# Mutating a minibinder against a cupin type-2 domain-containing protein

Target sequence: MDKANIFGNLAKDLTREQFEPIVSTDGVLVERITSKAHVTPAGQWYDQERSEWVMVMQGAAKLEFETGEMLLLKQGDYVNIDSHVKHRVAWTCEQAETIWLAVHY

Starting binder: GEINRIIWKIDRFKRQVYPLMAAGVDPEELEKFKEEEAEEILKAIEEAAKKGSEKAKKKLEELKKKLEEIVAQ

Computed backbone of the complex, before any changes:
């Protein structure tokens, strides 16, 4: 087993949001997500088969839900999104990387 | 199993495509990315369907339709 640091060895190319699996099993996906100014287009929604627990480890982001609810997530904030709950990333910080820890279950 | 991994690949694909659309990247680059990523996922769907039960094949056909919807964006 090898120790790693969620802040270490970030992808250099952030033209696209980066998704890096940490643990991948039949029932659980744990991944690091790195964002910088990436957003989901208004009117488009993620509608996922699996539940997702997600925490902002660094940076900041806003999530929008189909209900109209907006959640600002800063360092240390987390939310659990049940399967099929429609959501999008409305904003991520432009000046620095936002690092997320996501658990799909 | 293979179906869960395909589900995650499709969700990840959508999360990669939509931000590029919002950023207004070169349409040719976006189309190339969509074609390359979708081809890989479609291949995984087809391979899983060869080995799957009838229930699994029905689910995989649903996933194929979701993939096609993302590509059509």
């Amino acid at each position: 087993m090898d120790k790693a640091n969620i802040f270490g060895n970030l992808a250099k190319d952030l033209t696209r949001e980066q998704f890096e699996p940490i643990v991948s099993t039949d029932g659980v996906l744990v991944e690091r997500i790195t964002s910088k100014a990436h957003v989901t287009p208004a009117g488009q929604w993620y509608d996922q088969e699996r539940s997702e627990w997600v925490m902002v480890m660094q940076g900041a982001a806003k999530l929008e839900f189909e209900t109209g609810e907006m959640l600002l997530l800063k360092q240390g904030d987390y939310v659990n999104i049940d399967s099929h709950v429609k959501h999008r990333v409305a904003w991520t910080c432009e000046q620095a990387e936002t690092i997320w820890l996501a658990v799909h279950y | 199993g293979e179906i869960n991994r395909i589900i995650w690949k499709i969700d990840r694909f959508k999360r990669q495509v939509y931000p590029l659309m919002a950023a207004g990247v070169d349409p040719e680059e976006l189309e190339k990315f969509k074609e390359e990523e979708a081809e890989e996922i479609l291949k995984a769907i087809e391979e899983a369907a060869k080995k799957g039960s009838e229930k699994a094949k029905k689910k995989l056909e649903e996933l194929k339709k979701k993939l096609e919807e993302i590509v059509a964006q």

None of these binders has been made or tested, so every structure and outcome is a prediction.

## Gly1→Ser/Ile7→Phe/Arg15→Lys/Tyr18→Arg

Binder Gly1 and Ile7 touch target Asp26 and Glu49, respectively. Arg15 lies against the target's Phe19 and Tyr46 and pairs with its Glu52, while Tyr18 covers its Thr40, Pro41 and Gln44. With these mutations applied, predicted binding is reduced. No reliable pose emerges to explain why.

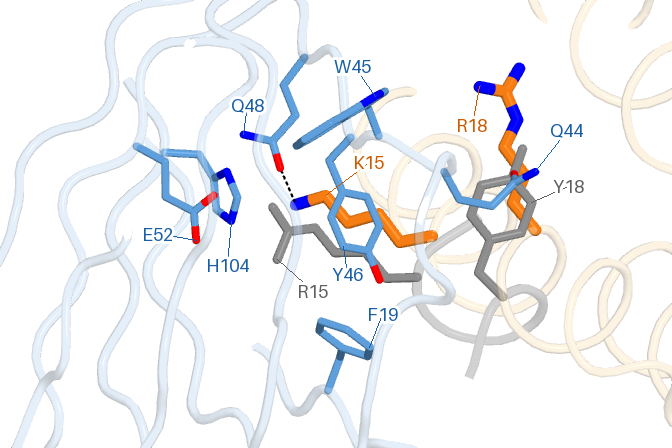
Arg15→Lys/Tyr18→Arg (old side chains gray, new orange) near target Phe19, Gln44 and Tyr46 (blue). Only one of the repeated predictions is pictured each time, with dashes for its possible hydrogen bonds; a bond that most other predictions lack is treated as absent in the text.

## Tyr18→Leu/Pro19→Gln/Pro27→Ser

On binder helix 1, Tyr18 hydrogen-bonds to target Gln44, and Pro19 rests on target His38 and Val39. Pro27, on helix 2, has no steady partner. These mutations modify the binder, and its predicted affinity rises, making this the working design.

Leu18 fits against target Thr40, Gln44 and Tyr46, and Gln19 hydrogen-bonds to target Glu17. Replacing proline may both steady the helix and supply a hydrogen-bond donor.

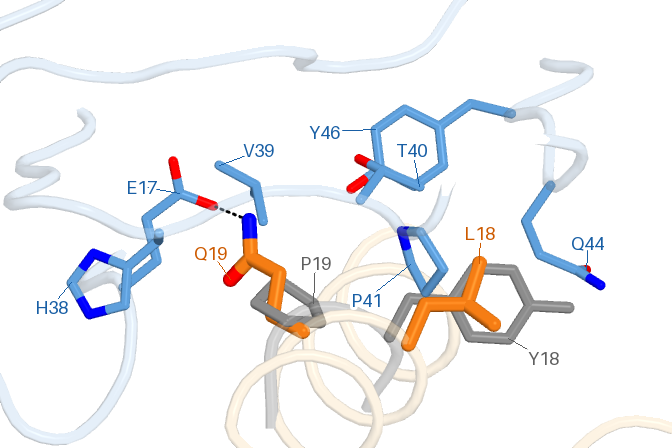
Tyr18→Leu/Pro19→Gln near target Glu17, His38, Thr40 and Tyr46.

## Trp8→Ser/Arg15→Val/Ala22→Val

Binder Trp8 covers a patch around target Leu29, Arg15 now pairs with target Glu17, and Ala22 meets target Val39 and Pro41. Here their replacement is examined, and modelled binding is greatly diminished. The pose is uncertain, but shrinking two large side chains probably costs packing.

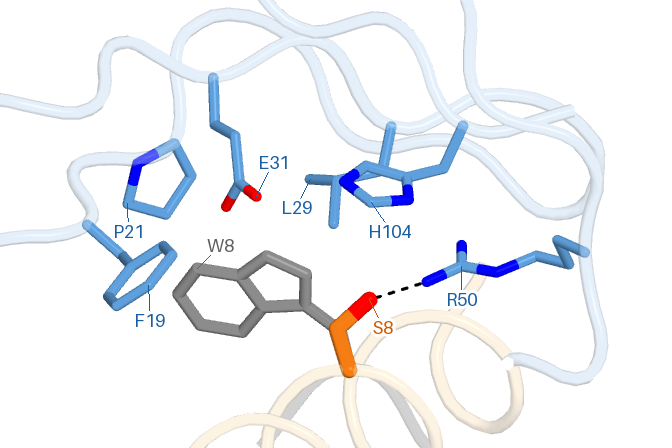
Trp8→Ser near target Phe19, Pro21, Leu29 and Glu31.

## Arg12→Trp/Arg15→Val/Leu63→Arg

Both binder arginines touch target Phe19 and form salt bridges, while Leu63 grazes target Glu49. This variant's computed affinity sinks far below the working design's. No dependable complex results, though losing two charge pairs is a plausible cause.

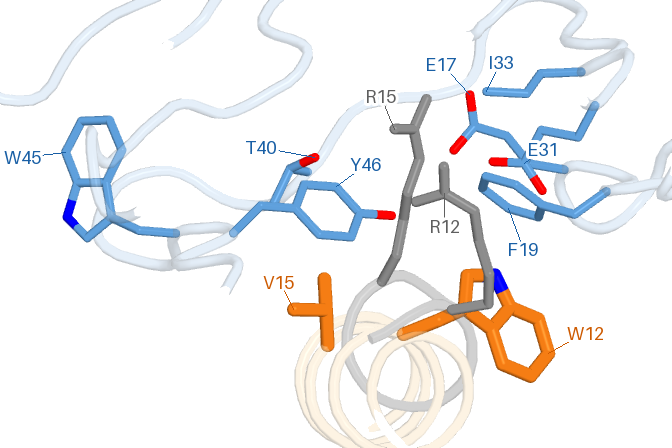
Arg12→Trp/Arg15→Val near target Glu17, Phe19 and Glu31.

## Arg15→Lys/Leu18→Met/Leu63→Ile

Binder Arg15 and Leu18 share target Tyr46, and Leu63 sits at the interface's edge. With these conservative swaps applied, binding is expected to weaken. The pose is unresolved. Lysine keeps the charge, so arginine's flat guanidinium group may matter beside the aromatic rings.

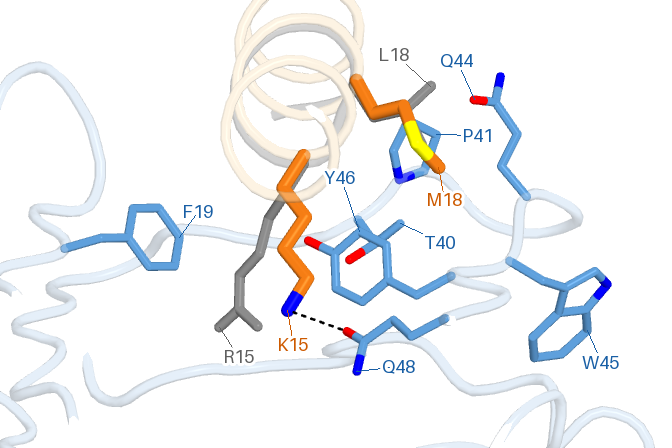
Arg15→Lys/Leu18→Met near target Phe19, Thr40 and Tyr46.

## Ile7→Val/Arg12→Lys/Met21→Arg

Binder Ile7 touches target Glu49, Arg12 pairs with target Glu31, and Met21 has no lasting contact. Through these mutations, predicted affinity rises sharply, and this becomes the working design.

Val7 meets target Glu49 and Arg50, Arg21 hydrogen-bonds to target Gln44, and Lys12 disengages. Binder Asn4 also gains a bond to target Arg50. The new polar contacts near both ends of helix 1 may seat it better.

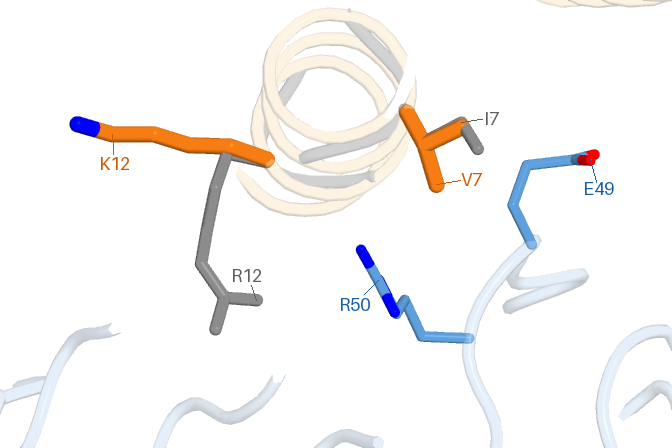
Ile7→Val/Arg12→Lys with target Glu49 and Arg50, the old binder overlaid on the new pose.

## Asn4→Ser/Asp11→Glu/Lys59→Arg/Lys66→Gln

Binder Asn4 hydrogen-bonds to target Asp26 and Arg50, and Asp11 to the backbone of target Glu49 and Arg50. Both lysines pair with that Glu49. Here all four are changed, and predicted binding is much diminished. With no trustworthy pose, a disrupted hold on this target loop is only an inference.

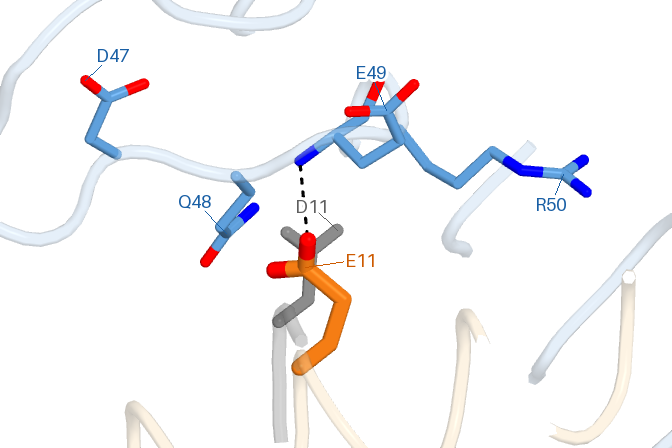
Asp11→Glu beside target Asp47, Gln48, Glu49 and Arg50.

## Val7→Ile/Asp11→Asn/Arg15→Lys/Ala22→Glu

Binder Val7 and Asp11 contact that same loop, Arg15 now pairs with target Glu31, and Ala22 touches target Pro41. The variant's predicted affinity drops far below the working design's. It finds no clear pose, but neutral asparagine may accept backbone hydrogen bonds less well than aspartate.

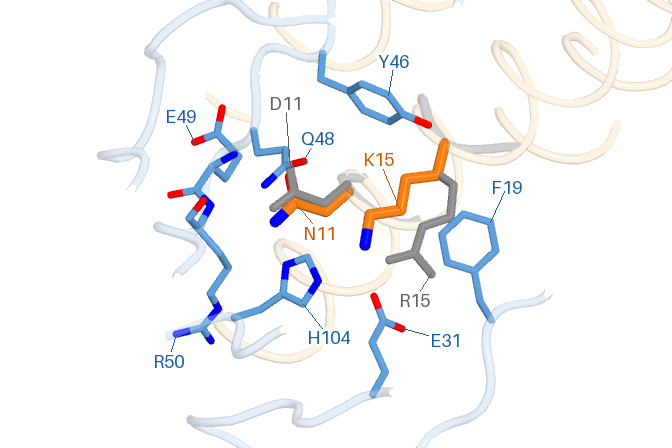
Asp11→Asn/Arg15→Lys overlaid on the earlier pose, near target Phe19, Glu31 and Glu49.

## Asp11→Gln/Arg21→Tyr/Val25→Trp

Binder Asp11 holds the target backbone, Arg21 bonds to target Gln44, and the loop residue Val25 brushes target Arg16. With these mutations applied, modelled binding is greatly reduced. No pose is convincing, although suspicion again falls on replacing Asp11.

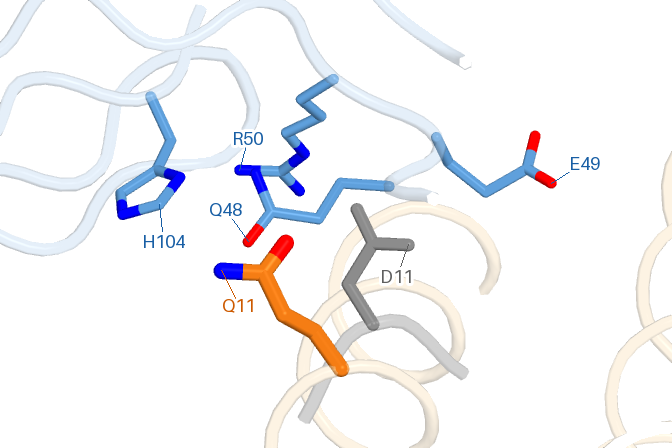
Asp11→Gln near target Gln48, Glu49 and Arg50.

## Trp8→Phe/Lys12→Arg/Gln19→Asn/Ala23→Arg

Binder Trp8 rests on target Leu29 and Ala23 on target Arg16. Gln19 bonds to target Glu17 and Tyr46, while Lys12 is free. The binder is modified at all four sites, and its predicted affinity falls steeply.

Phe8 adds target Arg50 and His104, Arg12 regains target Glu31, and Arg23 reaches target Thr15 and His38. However, the shorter Asn19 loses target Tyr46 and the Glu17 backbone, and binder Asn4 releases target Arg50. Those losses may outweigh the added contacts.

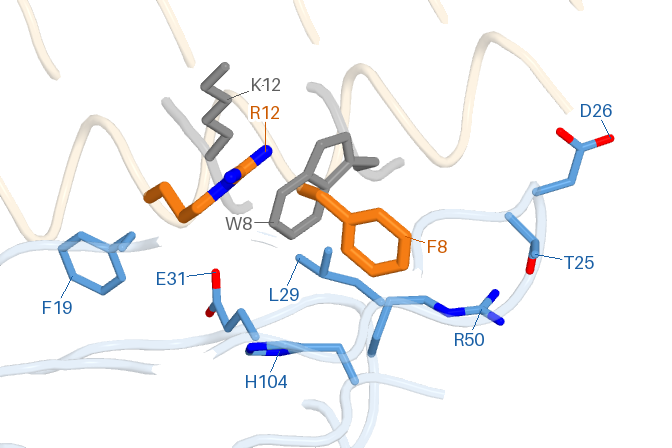
Trp8→Phe/Lys12→Arg near target Phe19, Leu29, Glu31 and His104.

## Val7→Glu/Trp8→Phe/Leu30→Phe/Glu62→Gln

Binder Val7 touches target Glu49 and Arg50, and Trp8 touches target Leu29. Leu30 and Glu62 make no steady contact. Here this combination is examined, and predicted binding is enhanced, so it becomes the working design.

Glu7 forms a salt bridge with target Arg50, despite the like charge of Glu49 nearby. Phe8 nestles among target Gly27, Val28, Leu29, Arg50 and His104. The smaller ring may fit better, but it also appears in the previous variant, so any benefit seems to depend on context.

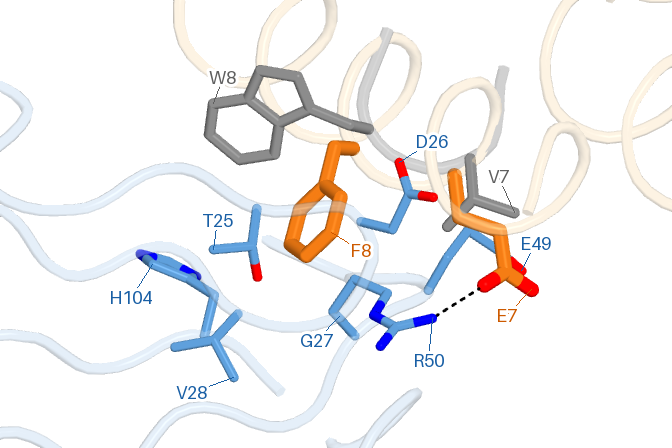
Val7→Glu/Trp8→Phe near target Gly27, Val28, Glu49 and Arg50.

## Val17→Ile/Ala23→Met/Glu29→Ala

Of these binder residues, only Ala23 steadily touches the target, at Arg16. This variant's computed affinity sinks far below the working design's. Methionine might crowd that spot, but there is no reliable structure to check.

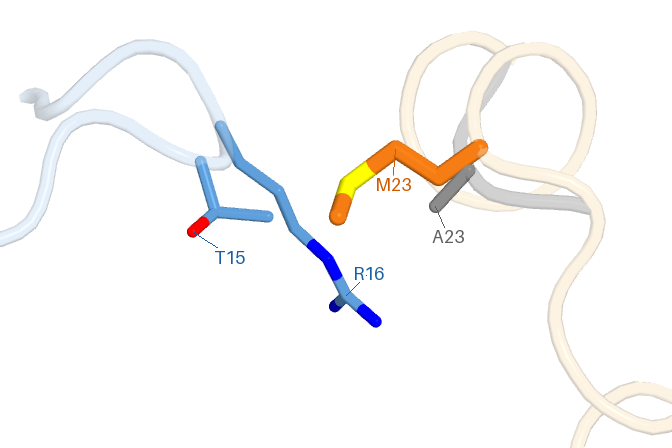
Ala23→Met overlaid on the earlier pose, beside target Thr15 and Arg16.

## Asn4→Ser/Ile45→Met/Lys66→Glu

Binder Asn4 bonds to target Asp26 and Arg50, Lys66 engages target Asp47 and Glu49, and Ile45 has no stable partner. With these mutations applied, binding is predicted to be reduced.

The binder docks differently, with Glu66 pairing with target Arg16 and Ser4 skimming target Pro41. Reversing the charge may push helix 3 off the acidic loop.

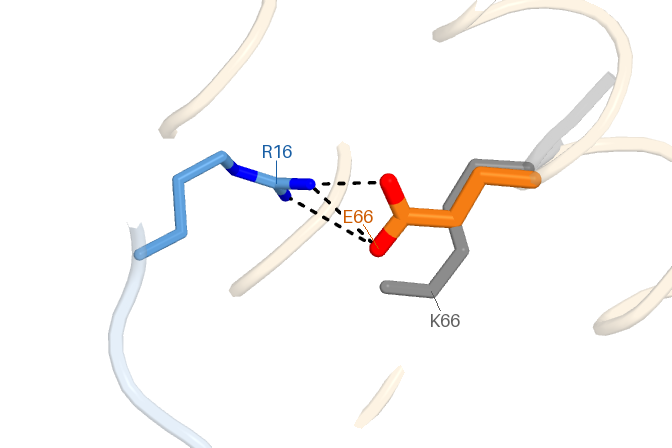
Lys66→Glu with target Arg16, the old binder overlaid on the new pose.

## Gln19→Lys/Leu20→Tyr/Ala23→Trp

Binder Gln19 bonds to the backbone of target Glu17, while Leu20 grazes target Arg16 and Ala23 leans on it. Through these mutations, expected affinity falls sharply. The placement is uncertain, but two bulky rings may not fit here.

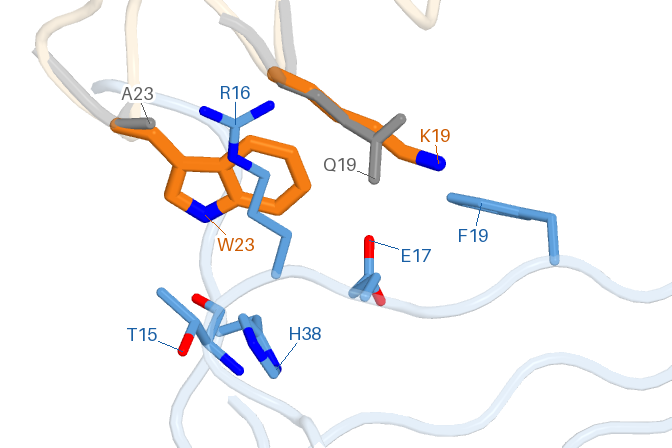
Gln19→Lys/Ala23→Trp overlaid on the earlier pose, near target Arg16, Glu17 and Phe19.

## Glu7→Ile/Asp11→Glu/Gln19→His/Lys66→Gln

Binder Glu7, Asp11 and Lys66 grip the target's Asp47–Arg50 loop, and Gln19 meets target Glu17 and Phe19. Here all four are replaced, and modelled binding is greatly diminished. No firm pose results, and removing two salt bridges probably contributes.

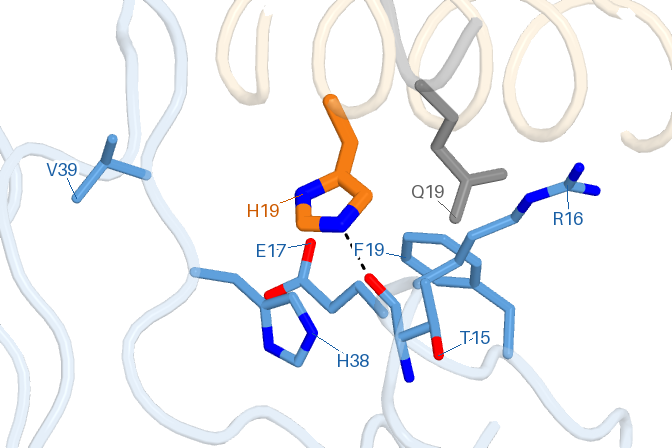
Gln19→His near target Glu17, Phe19 and His38.

## Asp11→Glu/Gln19→Ser/Ala22→Gly

Binder Asp11 and Gln19 both bond to target backbone, and Ala22 sits on target Pro41. The variant's predicted affinity lands far below the working design's.

Glu11 loses the backbone bonds and lies near the like-charged target Glu49, suggesting that one extra methylene misplaces the carboxylate. Ser19 bonds to the side chain of target Glu17 instead of its backbone, and Gly22 hardly reaches target Pro41, so either could share the blame.

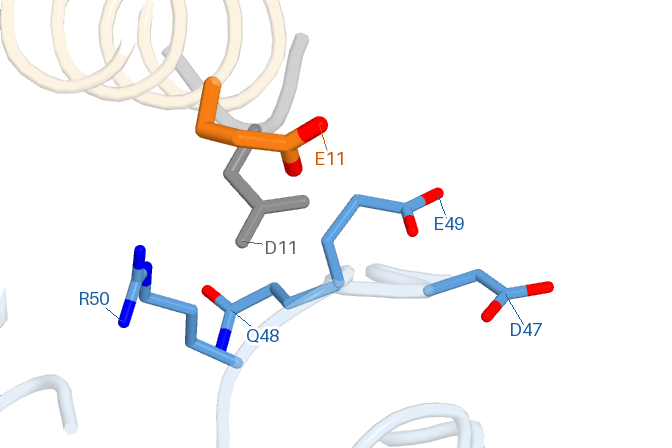
Asp11→Glu beside target Gln48, Glu49 and Arg50.

## Phe8→Tyr/Gln19→Tyr/Ala22→Val

Binder Phe8 occupies the patch around target Leu29, Gln19 touches target Glu17 and Phe19, and Ala22 meets target Pro41. With these mutations applied, predicted binding is greatly reduced. Every side chain grows, so crowding is plausible, but no credible pose confirms it.

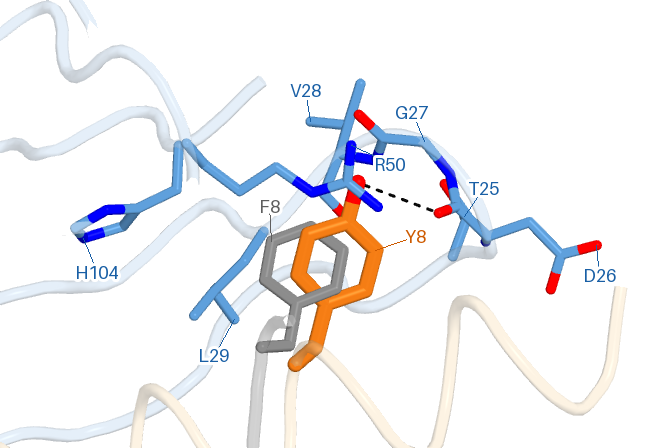
Phe8→Tyr near target Val28, Leu29, Arg50 and His104.

## What this target wants

The best design is the Val7→Glu/Trp8→Phe/Leu30→Phe/Glu62→Gln variant, which also inherits Lys12, Leu18, Gln19, Arg21 and Ser27. It has a confidently modelled interface and is predicted to bind far better than the start.

Final binder: GEINRIEFKIDKFKRQVLQLRAAGVDSEEFEKFKEEEAEEILKAIEEAAKKGSEKAKKKLEQLKKKLEEIVAQ

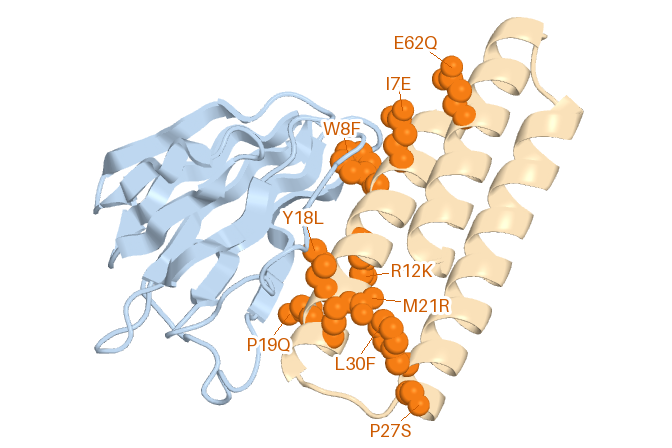
The final complex, with the target pale blue, the binder pale orange and mutated side chains as orange spheres.

Because mutations always come in groups, individual preferences are inferences. The predictions favor a binder whose helix 1 carries most of the interface. Asn4, Glu7 and the short, acidic Asp11 hold the target's Asp47–Arg50 loop, helped by positive Lys66 on helix 3. An aromatic ring at position 8 covers target Leu29, and arginine at 15 spans target Phe19, Tyr46 and Glu31.

Farther along, they favor hydrophobic Leu18 and long, polar Arg21 by target Gln44, glutamine at 19 to reach the backbone of target Glu17, and small alanines at 22 and 23. They disfavor replacing binder Asp11 or Arg15, even conservatively, swapping out Gln19, removing the positive charge at 66, and adding bulk at 22 or 23.